Scientist: The target is a J domain-containing protein from Frankia: MGAKPSLYEVLGVPPDATADQIRHAYRAAARRTHPDAGGSAPAFARVNVAYRVLGDPGLRRRYDLRLADPGRPRTAGPSHPPTGSHHPQAGPYPPGGPHSPGERQAPP

The starting antibody Fv, numbered sequentially along each chain (H: heavy, L: light, target unprefixed), is: VH: QVQLVQSGAEVKKPGASVKVSCKASGYTFTDYDINWVRQAPGQGLEWIGWILHEFGLIKYNEKFKGRVTMTRDTSISTAYMELSRLRSDDTAVYYCATSDGSKGLLLEYWGQGTLVTVSS VL: DIQMTQSPSSLSASVGDRVTITCKASQNIDGMLAWFQQKPGKAPKALIYSASSLQSGVPSRFSGSGSGTDFTLTISSLQPEDFATYYCQQNYSSSGTFGQGTKLEIK

Co-folded model of the target and the binder:
């Protein structure tokens, strides 16, 4: 193990969570992790980044595509579990042209 | 200590492009976002966009979509913002700013600003 | 986008005065609001985050309050170094928008 958790795992929701479920999970996690409430600054930071991405439908769609795109270079250090086939996906990925494995995209 | 150092002032003609750099030190460059914010003379702050380095995710202000490109070079801890098809109303100071994430995405650290002047 | 409207756009005050600046969001932002101070020729400086949390090194005469859509920055006893322009910013959406600013001038 050693891979960083997905943004869904940071919020404690499944990858097919609704926008409402994500929002509710964010509010609970933010309260729990807030430094003023006895939480930790690093945990609070991850919760806020997770919501900034998953709370935006367009960014969420792009994030999901990156999880499902085999061979795409990762920016994080250690390996993480095998690709997005380990995370249930209820909705379709955004339509778009083929995503070239291993080629340039938004900076990794 | 987090520091953001930007490239120097630029003078451009309408229709040209400008590329502003922002070199970061004092934190792990790939763990945090970089925001770009501009300020026209005598005007307020206007958010341009941000790049989240860890996932390569980018969000642009729709006002600039199609004219702005944000990139990075992690080997030198540097972010870039390029604005194309410049107009006179693009004259502004351009700031990079970042959050370490610990304070609710607060833009805590700011570069010194880069004046871009667009004139014929 | 979430619009942020500041009031007033400018005000004049004397050293020692209590000053209040307001910021209104076009929708509920769950208290995800920051306040910045900017002096001429300088980058903005963070004052308040999460609506009411004081940034490290900021004097205690600065305070923030509010929730939902209505937020307030208060300076309890104005000092000479506080004459500046103040901005609010929402961080609720991925597009962190700013208010138009409030210029605080010496009377």
């Amino acid at each position: 193990m050693g891979a960083k958790p997905s943004l869904y795992e940071v919020l404690g929701v499944p990858p097919d969570a609704t926008a409402d479920q994500i929002r509710h999970a964010y509010r609970a996690a933010a309260r729990r992790t807030h430094p003023d409430a006895g939480g930790s600054a690093p945990a609070f930071a991850r919760v806020n980044v997770a919501y900034r991405v998953l709370g935006d439908p367009g960014l969420r769609r792009r994030y999901d595509l990156r999880l499902a795109d085999p061979g795409r270079p990762r920016t994080a250090g250690p390996s993480h579990p095998p690709t997005g086939s380990h995370h249930p996906q209820a909705g379709p990925y955004p339509p778009g042209g083929p995503h070239s494995p291993g080629e340039r995209q938004a900076p990794p | 200590q987090v520091q953001l150092v930007q490239s120097g002032a630029e003078v451009k003609k309408p229709g040209a492009s400008v590329k502003v750099s922002c070199k970061a030190s004092g934190y792990t460059f790939t763990d945090y976002d970089i925001n770009w914010v501009r300020q026209a003379p005598g005007q307020g702050l206007e958010w341009i966009g941000w790049i989240l380095h860890e996932f390569g995710l980018i969000k642009y202000n729709e006002k600039f979509k199609g004219r702005v490109t944000m990139t990075r070079d992690t080997s030198i801890s540097t972010a870039y913002m390029e604005l194309s098809r410049l107009r006179s109303d693009d004259t502004a100071v351009y700031y990079c700013a970042t959050s370490d994430g610990s304070k609710g995405l607060l833009l805590e650290y700011w570069g010194q600003g880069t004046l871009v002047t667009v004139s014929s | 986008d979430i619009q942020m409207t500041q009031s007033p756009s400018s005000l004049s005050a004397s050293v020692g005065d209590r000053v209040t600046i307001t910021c209104k969001a076009s929708q509920n932002i769950d208290g995800m609001l920051a306040w910045f101070q900017q002096k001429p020729g300088k980058a903005p400086k963070a004052l308040i985050y999460s609506a009411s949390s004081l940034q490290s090194g900021v004097p205690s005469r600065f305070s923030g309050s509010g929730s939902g859509t209505d937020f307030t920055l208060t300076i309890s006893s104005l000092q000479p170094e506080d004459f500046a322009t103040y901005y609010c910013q929402q961080n609720y959406s991925s597009s962190g928008t700013f208010g138009q600013g409030t210029k605080l001038e010496i009377k």

Colleague: Nothing here is measured; the structures and outcomes are all computed predictions.

Scientist: Round 1 combines H:L105F and L:S53R. H:Leu105 rests against Asn48 and Arg52, and L:Ser53 hydrogen-bonds to Asp36. How would you describe the impact on binding?

Colleague: Strongly positive, the predictions say, and this becomes the baseline. H:Phe105 also reaches Val49, L:Arg53 forms a salt bridge with Asp36, and the pose shifts. Broader packing and paired charges could both contribute.

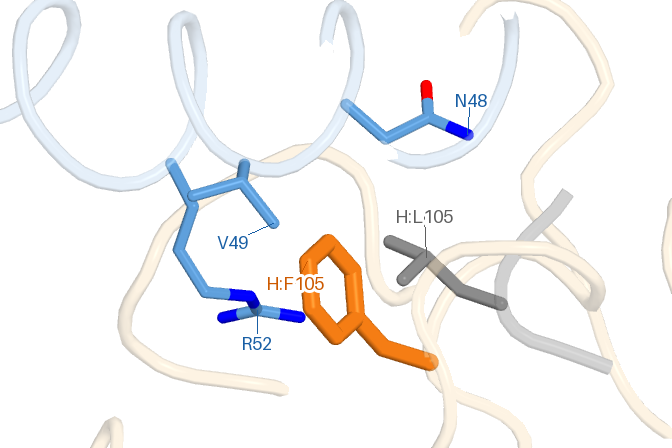
H:L105F beside Asn48, Val49 and Arg52, with the old side chain gray, the new orange and target residues blue. Only one of the repeated predictions is pictured each time, with dashes for its possible hydrogen bonds; only those that persist from model to model count as bonds in the text.

Scientist: The backbone of H:Gly101 hydrogen-bonds to Asn48. Is the H:G101A variant going to bind worse?

Colleague: Yes, far worse in the prediction, with no reliable pose. The loop may need glycine's flexibility or lack room for a methyl group.

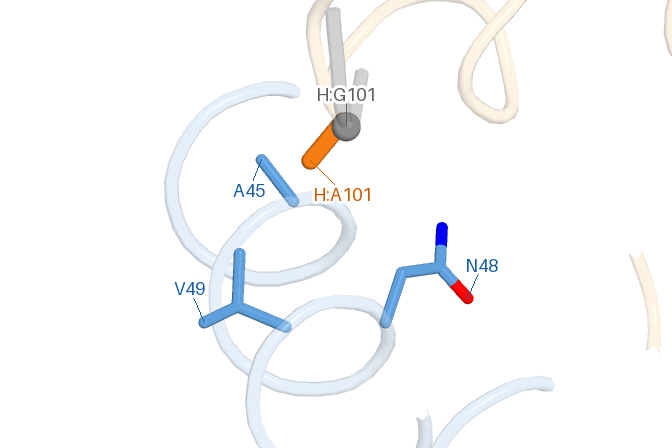
H:G101A overlaid on the baseline pose near Ala45, Asn48 and Val49.

Scientist: H:Phe105 covers Asn48, Val49 and Arg52. Categorise H:F105Q: affinity-enhancing, affinity-reducing or affinity-neutral.

Colleague: Sharply affinity-reducing, as modelled. Glutamine keeps only Arg52, and in the shifted pose H:Ser102 leaves Ala41 and L:Tyr92 leaves Tyr26. A flexible polar side chain probably cannot replace the ring's broad hydrophobic face.

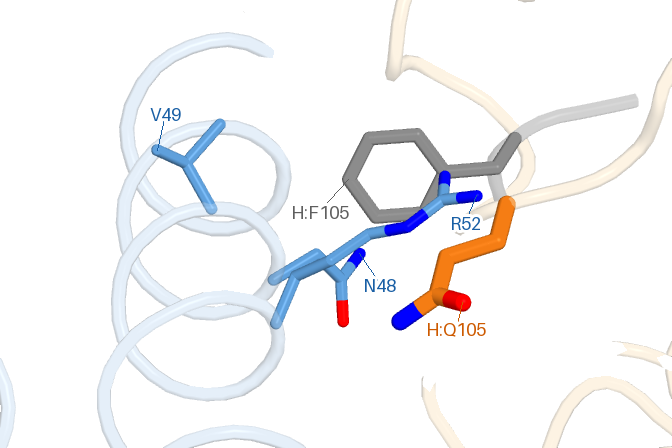
H:F105Q with Asn48, Val49 and Arg52.

Scientist: L:Met32 just grazes Tyr26 and Asn48. What impact does L:M32Y have?

Colleague: A very negative one is predicted, and the antibody finds no convincing placement. A rigid ring may not fit where methionine can bend.

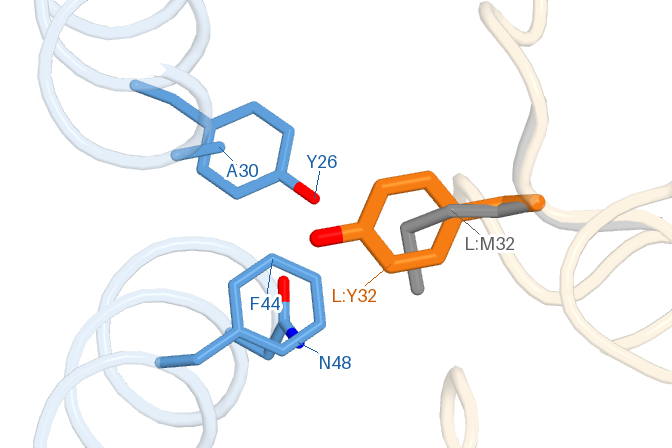
L:M32Y on the baseline pose near Tyr26, Ala30, Phe44 and Asn48.

Scientist: Round 5 pairs H:K59W with H:F105G. H:Lys59 salt-bridges Asp56 and touches Leu59, while H:Phe105 meets Asn48, Val49 and Arg52. Will this variant bind worse?

Colleague: Yes, it is expected to be much worse, with no dependable pose. Losing either the charge or the ring could be responsible, as could tryptophan's bulk.

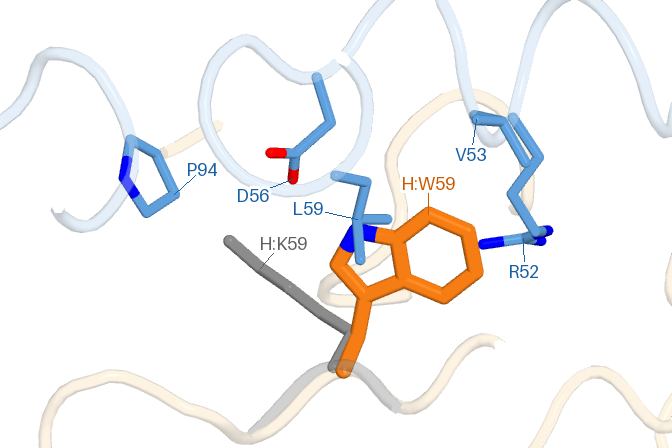
H:K59W on the baseline pose near Arg52, Val53, Asp56 and Leu59.

Scientist: L:Arg53 pairs with Asp36, while L:Tyr92 lies against Tyr26 and Tyr51, hydrogen-bonding to the latter. Categorise L:R53W plus L:Y92R.

Colleague: Roughly affinity-neutral by prediction, so the baseline stays. L:Trp53 contacts His34 and hydrogen-bonds to Asp36. L:Arg92 keeps the Tyr51 contacts but approaches the positive Arg23 and Arg27, and H:Ser102 loses Ala41 as the pose shifts. New packing may offset charge repulsion.

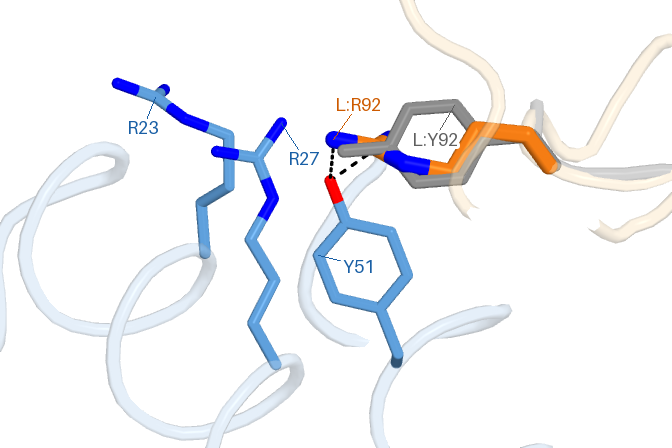
L:Y92R with Arg23, Arg27 and Tyr51, the old binder overlaid on the new pose.

Scientist: L:Asn91 makes a backbone hydrogen bond with Arg52. How would you describe the impact of L:N91L?

Colleague: Heavily negative, as computed, with no trustworthy pose. Asparagine's polar side chain may hold the loop in shape for that bond.

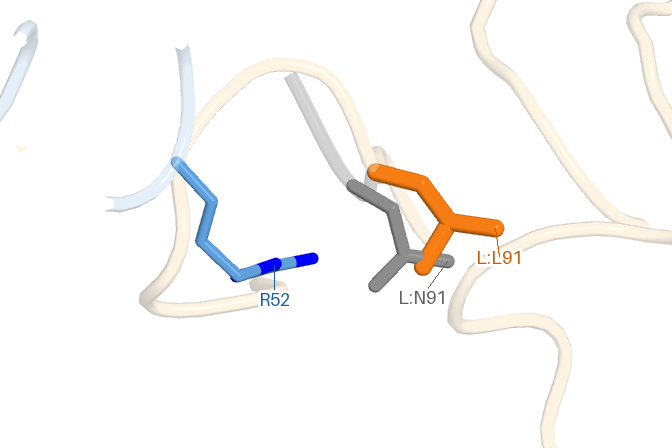
L:N91L on the baseline pose beside Arg52.

Scientist: H:Ile58 has a backbone hydrogen bond with Arg62. Is H:I58L going to bind worse?

Colleague: Yes, predicted binding is worse. Leucine loses that bond and only brushes Leu59, while the shifted pose separates H:Ser102 from Ala41 and L:Tyr92 from Tyr26. Isoleucine's branching near the backbone may steady this strand.

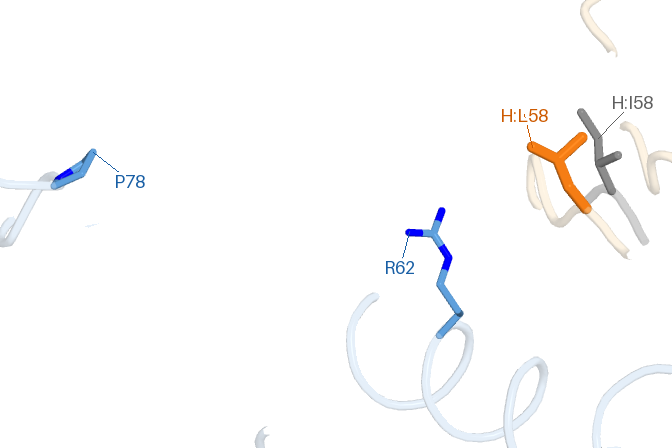
H:I58L with Arg62 and Pro78.

Scientist: H:Ser102 sits against Ala41. Which category fits H:S102E?

Colleague: Affinity-enhancing in the model, and it joins the baseline. The pose shifts, but glutamate still just sits against Ala41, so the contacts don't explain the gain.

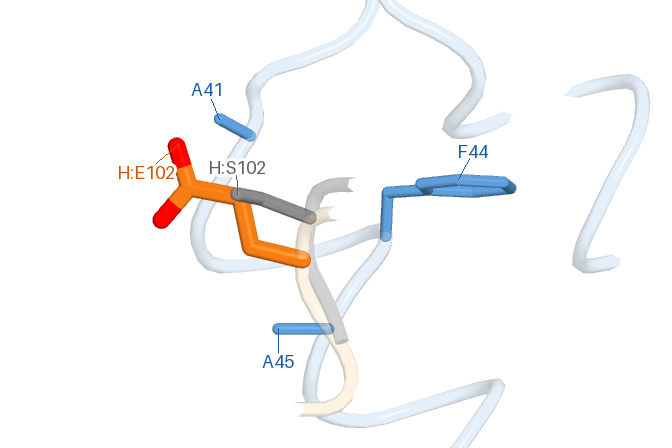
H:S102E with Ala41, Phe44 and Ala45.

Scientist: Back to L:Asn91 and its backbone bond with Arg52. What is the impact of L:N91T?

Colleague: Strongly negative in the prediction, again without a settled pose. Threonine is polar too, so asparagine's particular geometry seems to matter.

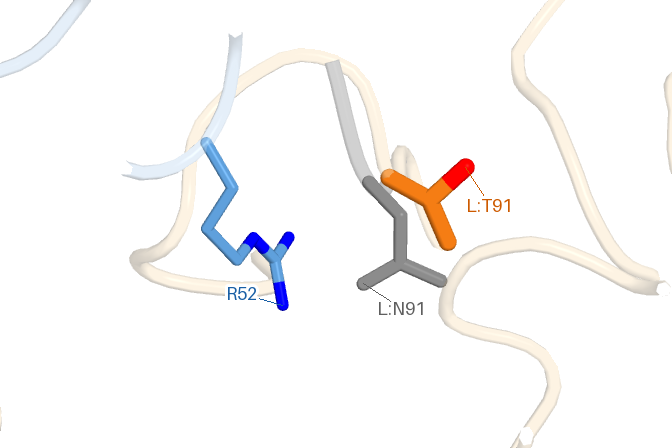
L:N91T on the baseline pose beside Arg52.

Scientist: H:His53 has no lasting contact with the target. Will H:H53I bind worse?

Colleague: Yes, worse, as modelled. Isoleucine makes no lasting contact either, yet the antibody sits differently. Any effect is presumably indirect, perhaps through loop shape.

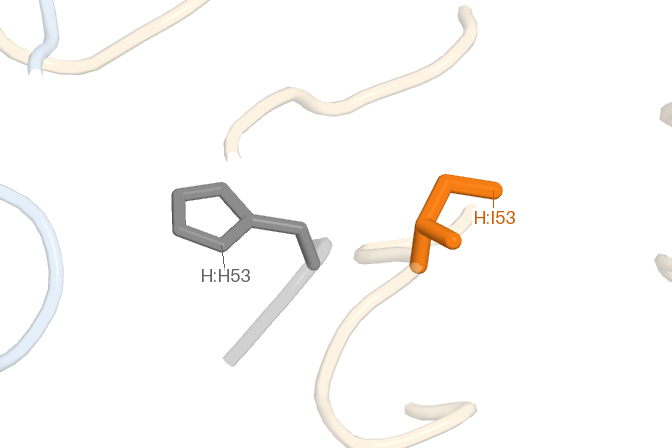
H:H53I, with the old binder on the new pose and no target residue close enough to draw.

Scientist: L:Tyr92 touches Tyr26 and Tyr51 and hydrogen-bonds to Tyr51. Categorise L:Y92I.

Colleague: About affinity-neutral, as computed, and it isn't kept. Isoleucine meets both rings without the hydrogen bond, and in the shifted pose L:Asp30 gains a salt bridge with Arg23. The hydroxyl may be dispensable, or the new bridge may compensate.

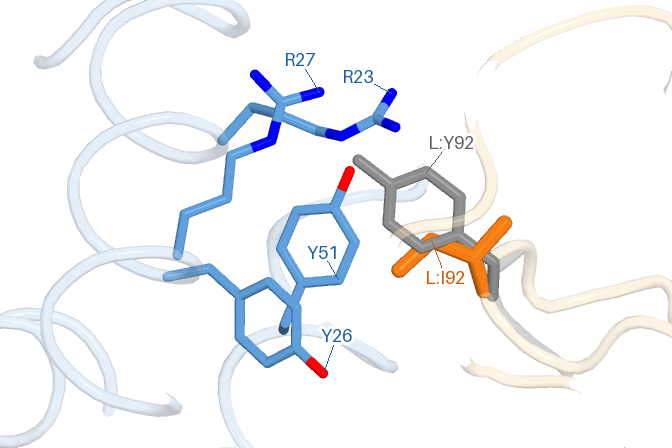
L:Y92I with Arg23, Tyr26, Arg27 and Tyr51.

Scientist: Round 13 combines H:H53A and L:N28V. H:His53 has no consistent target partner, and L:Asn28 only skims Arg27. What is their impact?

Colleague: Negative, the predictions suggest. The pose is different, though neither position changes its contacts. That echoes H:H53I, but either substitution could be the cause.

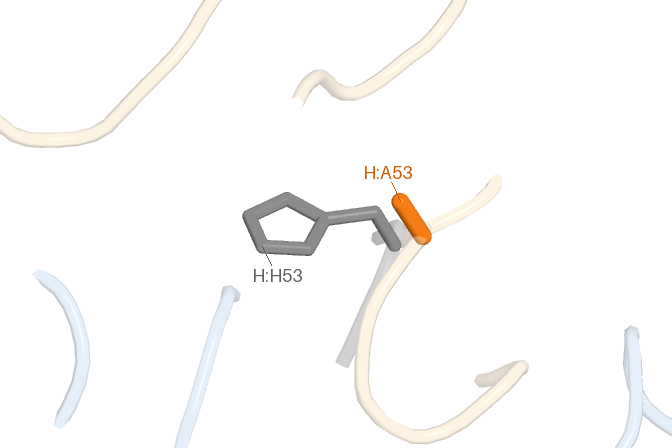
H:H53A, with the old binder on the new pose and no target residue within drawing range.

Scientist: H:Glu54 salt-bridges Lys4, and H:Phe105 spans Asn48, Val49 and Arg52. Is H:E54G with H:F105L going to bind worse?

Colleague: Yes, far worse by prediction. Glycine loses Lys4 and leucine loses Val49. As the pose shifts, L:Ser93 drops a backbone bond with Arg52, though H:Thr69 picks up Pro78. Both smaller residues plausibly cost something, but their shares can't be separated.

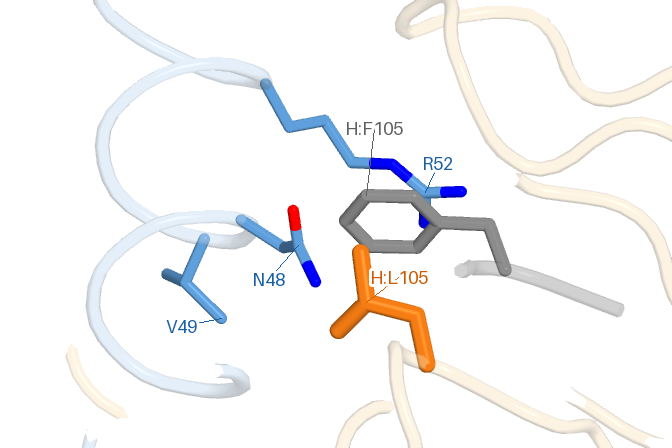
H:F105L with Asn48, Val49 and Arg52.

Scientist: H:Leu57 leans on Val53 and Arg62. How do you categorise H:L57F?

Colleague: Affinity-enhancing, as predicted, and it enters the baseline. Phenylalanine keeps both contacts and adds Leu59, Tyr63 and Arg66, probably filling this helical surface more fully. The pose shifts: H:Leu52 gains Arg52, H:Phe55 gains Val53, and H:Glu54 trades its Lys4 bridge for contact with Val49.

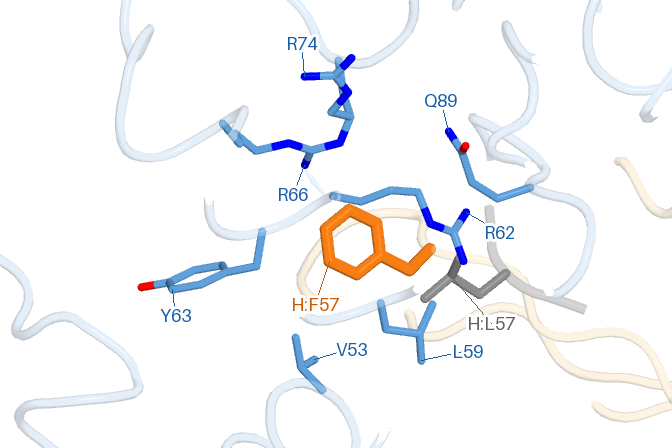
H:L57F with Val53, Leu59, Arg62, Tyr63 and Arg66.

Scientist: H:Ile58 now lightly touches Leu59, Arg62, Pro88 and Gln89. How would you describe the impact of H:I58D?

Colleague: Very negative in the model. Aspartate holds no stable contact, and the antibody takes a different pose. Since leucine also falls short, isoleucine's shape and hydrophobicity may both support the strand.

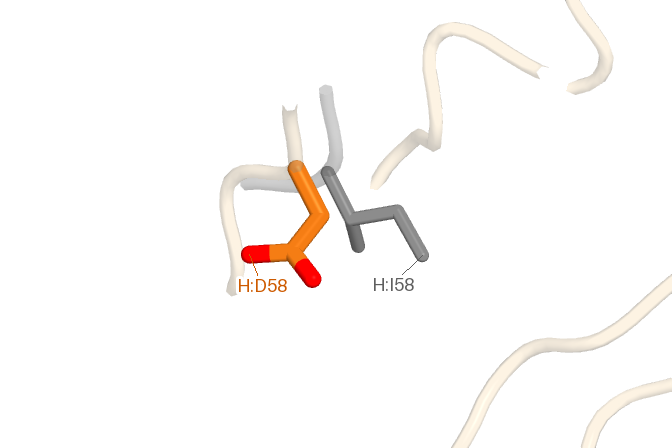
H:I58D, with the old binder on the new pose and no target residue near enough to show.

Scientist: Neither H:Leu106 nor L:Gly96 consistently touches the target. Will H:L106A plus L:G96L bind worse?

Colleague: Yes, it is expected to. H:Ala106 still has no steady partner, L:Leu96 merely grazes Arg52, and the pose shifts. The contacts explain little; either substitution might disturb the antibody's own packing.

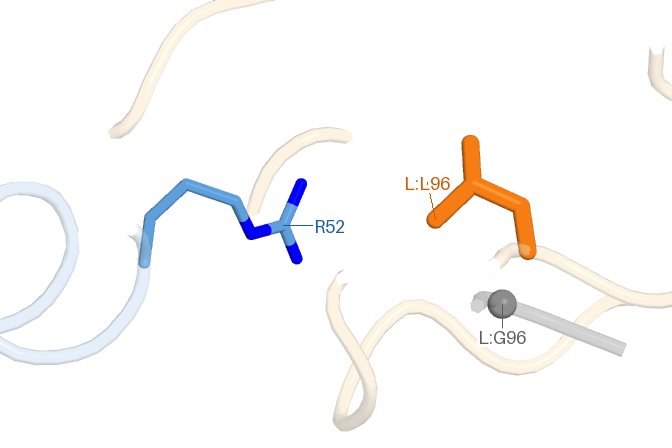
L:G96L beside Arg52.

Scientist: Which design comes out best overall?

Colleague: The one carrying H:L57F, H:S102E, H:L105F and L:S53R. It is predicted to be far better than the start, with a confidently modelled interface: VH: QVQLVQSGAEVKKPGASVKVSCKASGYTFTDYDINWVRQAPGQGLEWIGWILHEFGFIKYNEKFKGRVTMTRDTSISTAYMELSRLRSDDTAVYYCATSDGEKGFLLEYWGQGTLVTVSS VL: DIQMTQSPSSLSASVGDRVTITCKASQNIDGMLAWFQQKPGKAPKALIYSASRLQSGVPSRFSGSGSGTDFTLTISSLQPEDFATYYCQQNYSSSGTFGQGTKLEIK

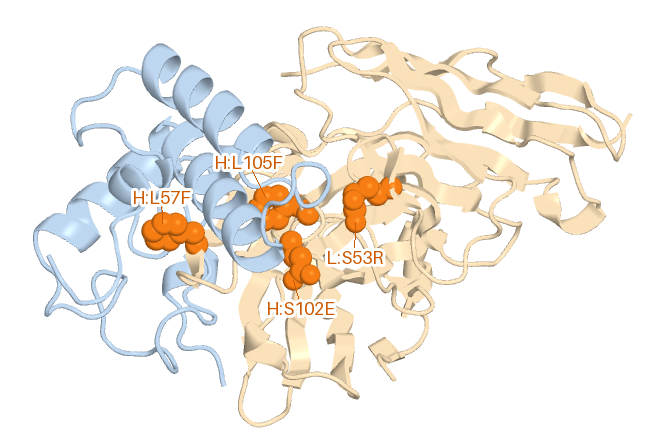
The final complex, with the target pale blue, the binder pale orange and side chains that differ from the start as orange spheres.

Scientist: So what does this target want from a binder?

Colleague: The predictions favor aromatic rings on two helical patches: H:Phe105 over Asn48, Val49 and Arg52, and H:Phe57, alongside H:Phe55, around Val53 and Tyr63. Arg52 is a hub, also meeting H:Trp50, H:Leu52 and L:Asn91. Opposite charges surround this core, pairing H:Lys59 with Asp56, L:Asp30 with Arg27 and L:Arg53 with Asp36, though no round isolates those bridges. H:Glu102 is preferred to serine for unclear reasons, and isoleucine can stand in for L:Tyr92 against Tyr26 and Tyr51.

They also favor keeping H:Gly101, H:His53, H:Ile58 and L:Asn91, which probably shape the binding loops. What they disfavor is a smaller or polar replacement for H:Phe105, extra bulk at H:Gly101 or L:Met32, and treating a residue as free to change just because it has little contact with the target.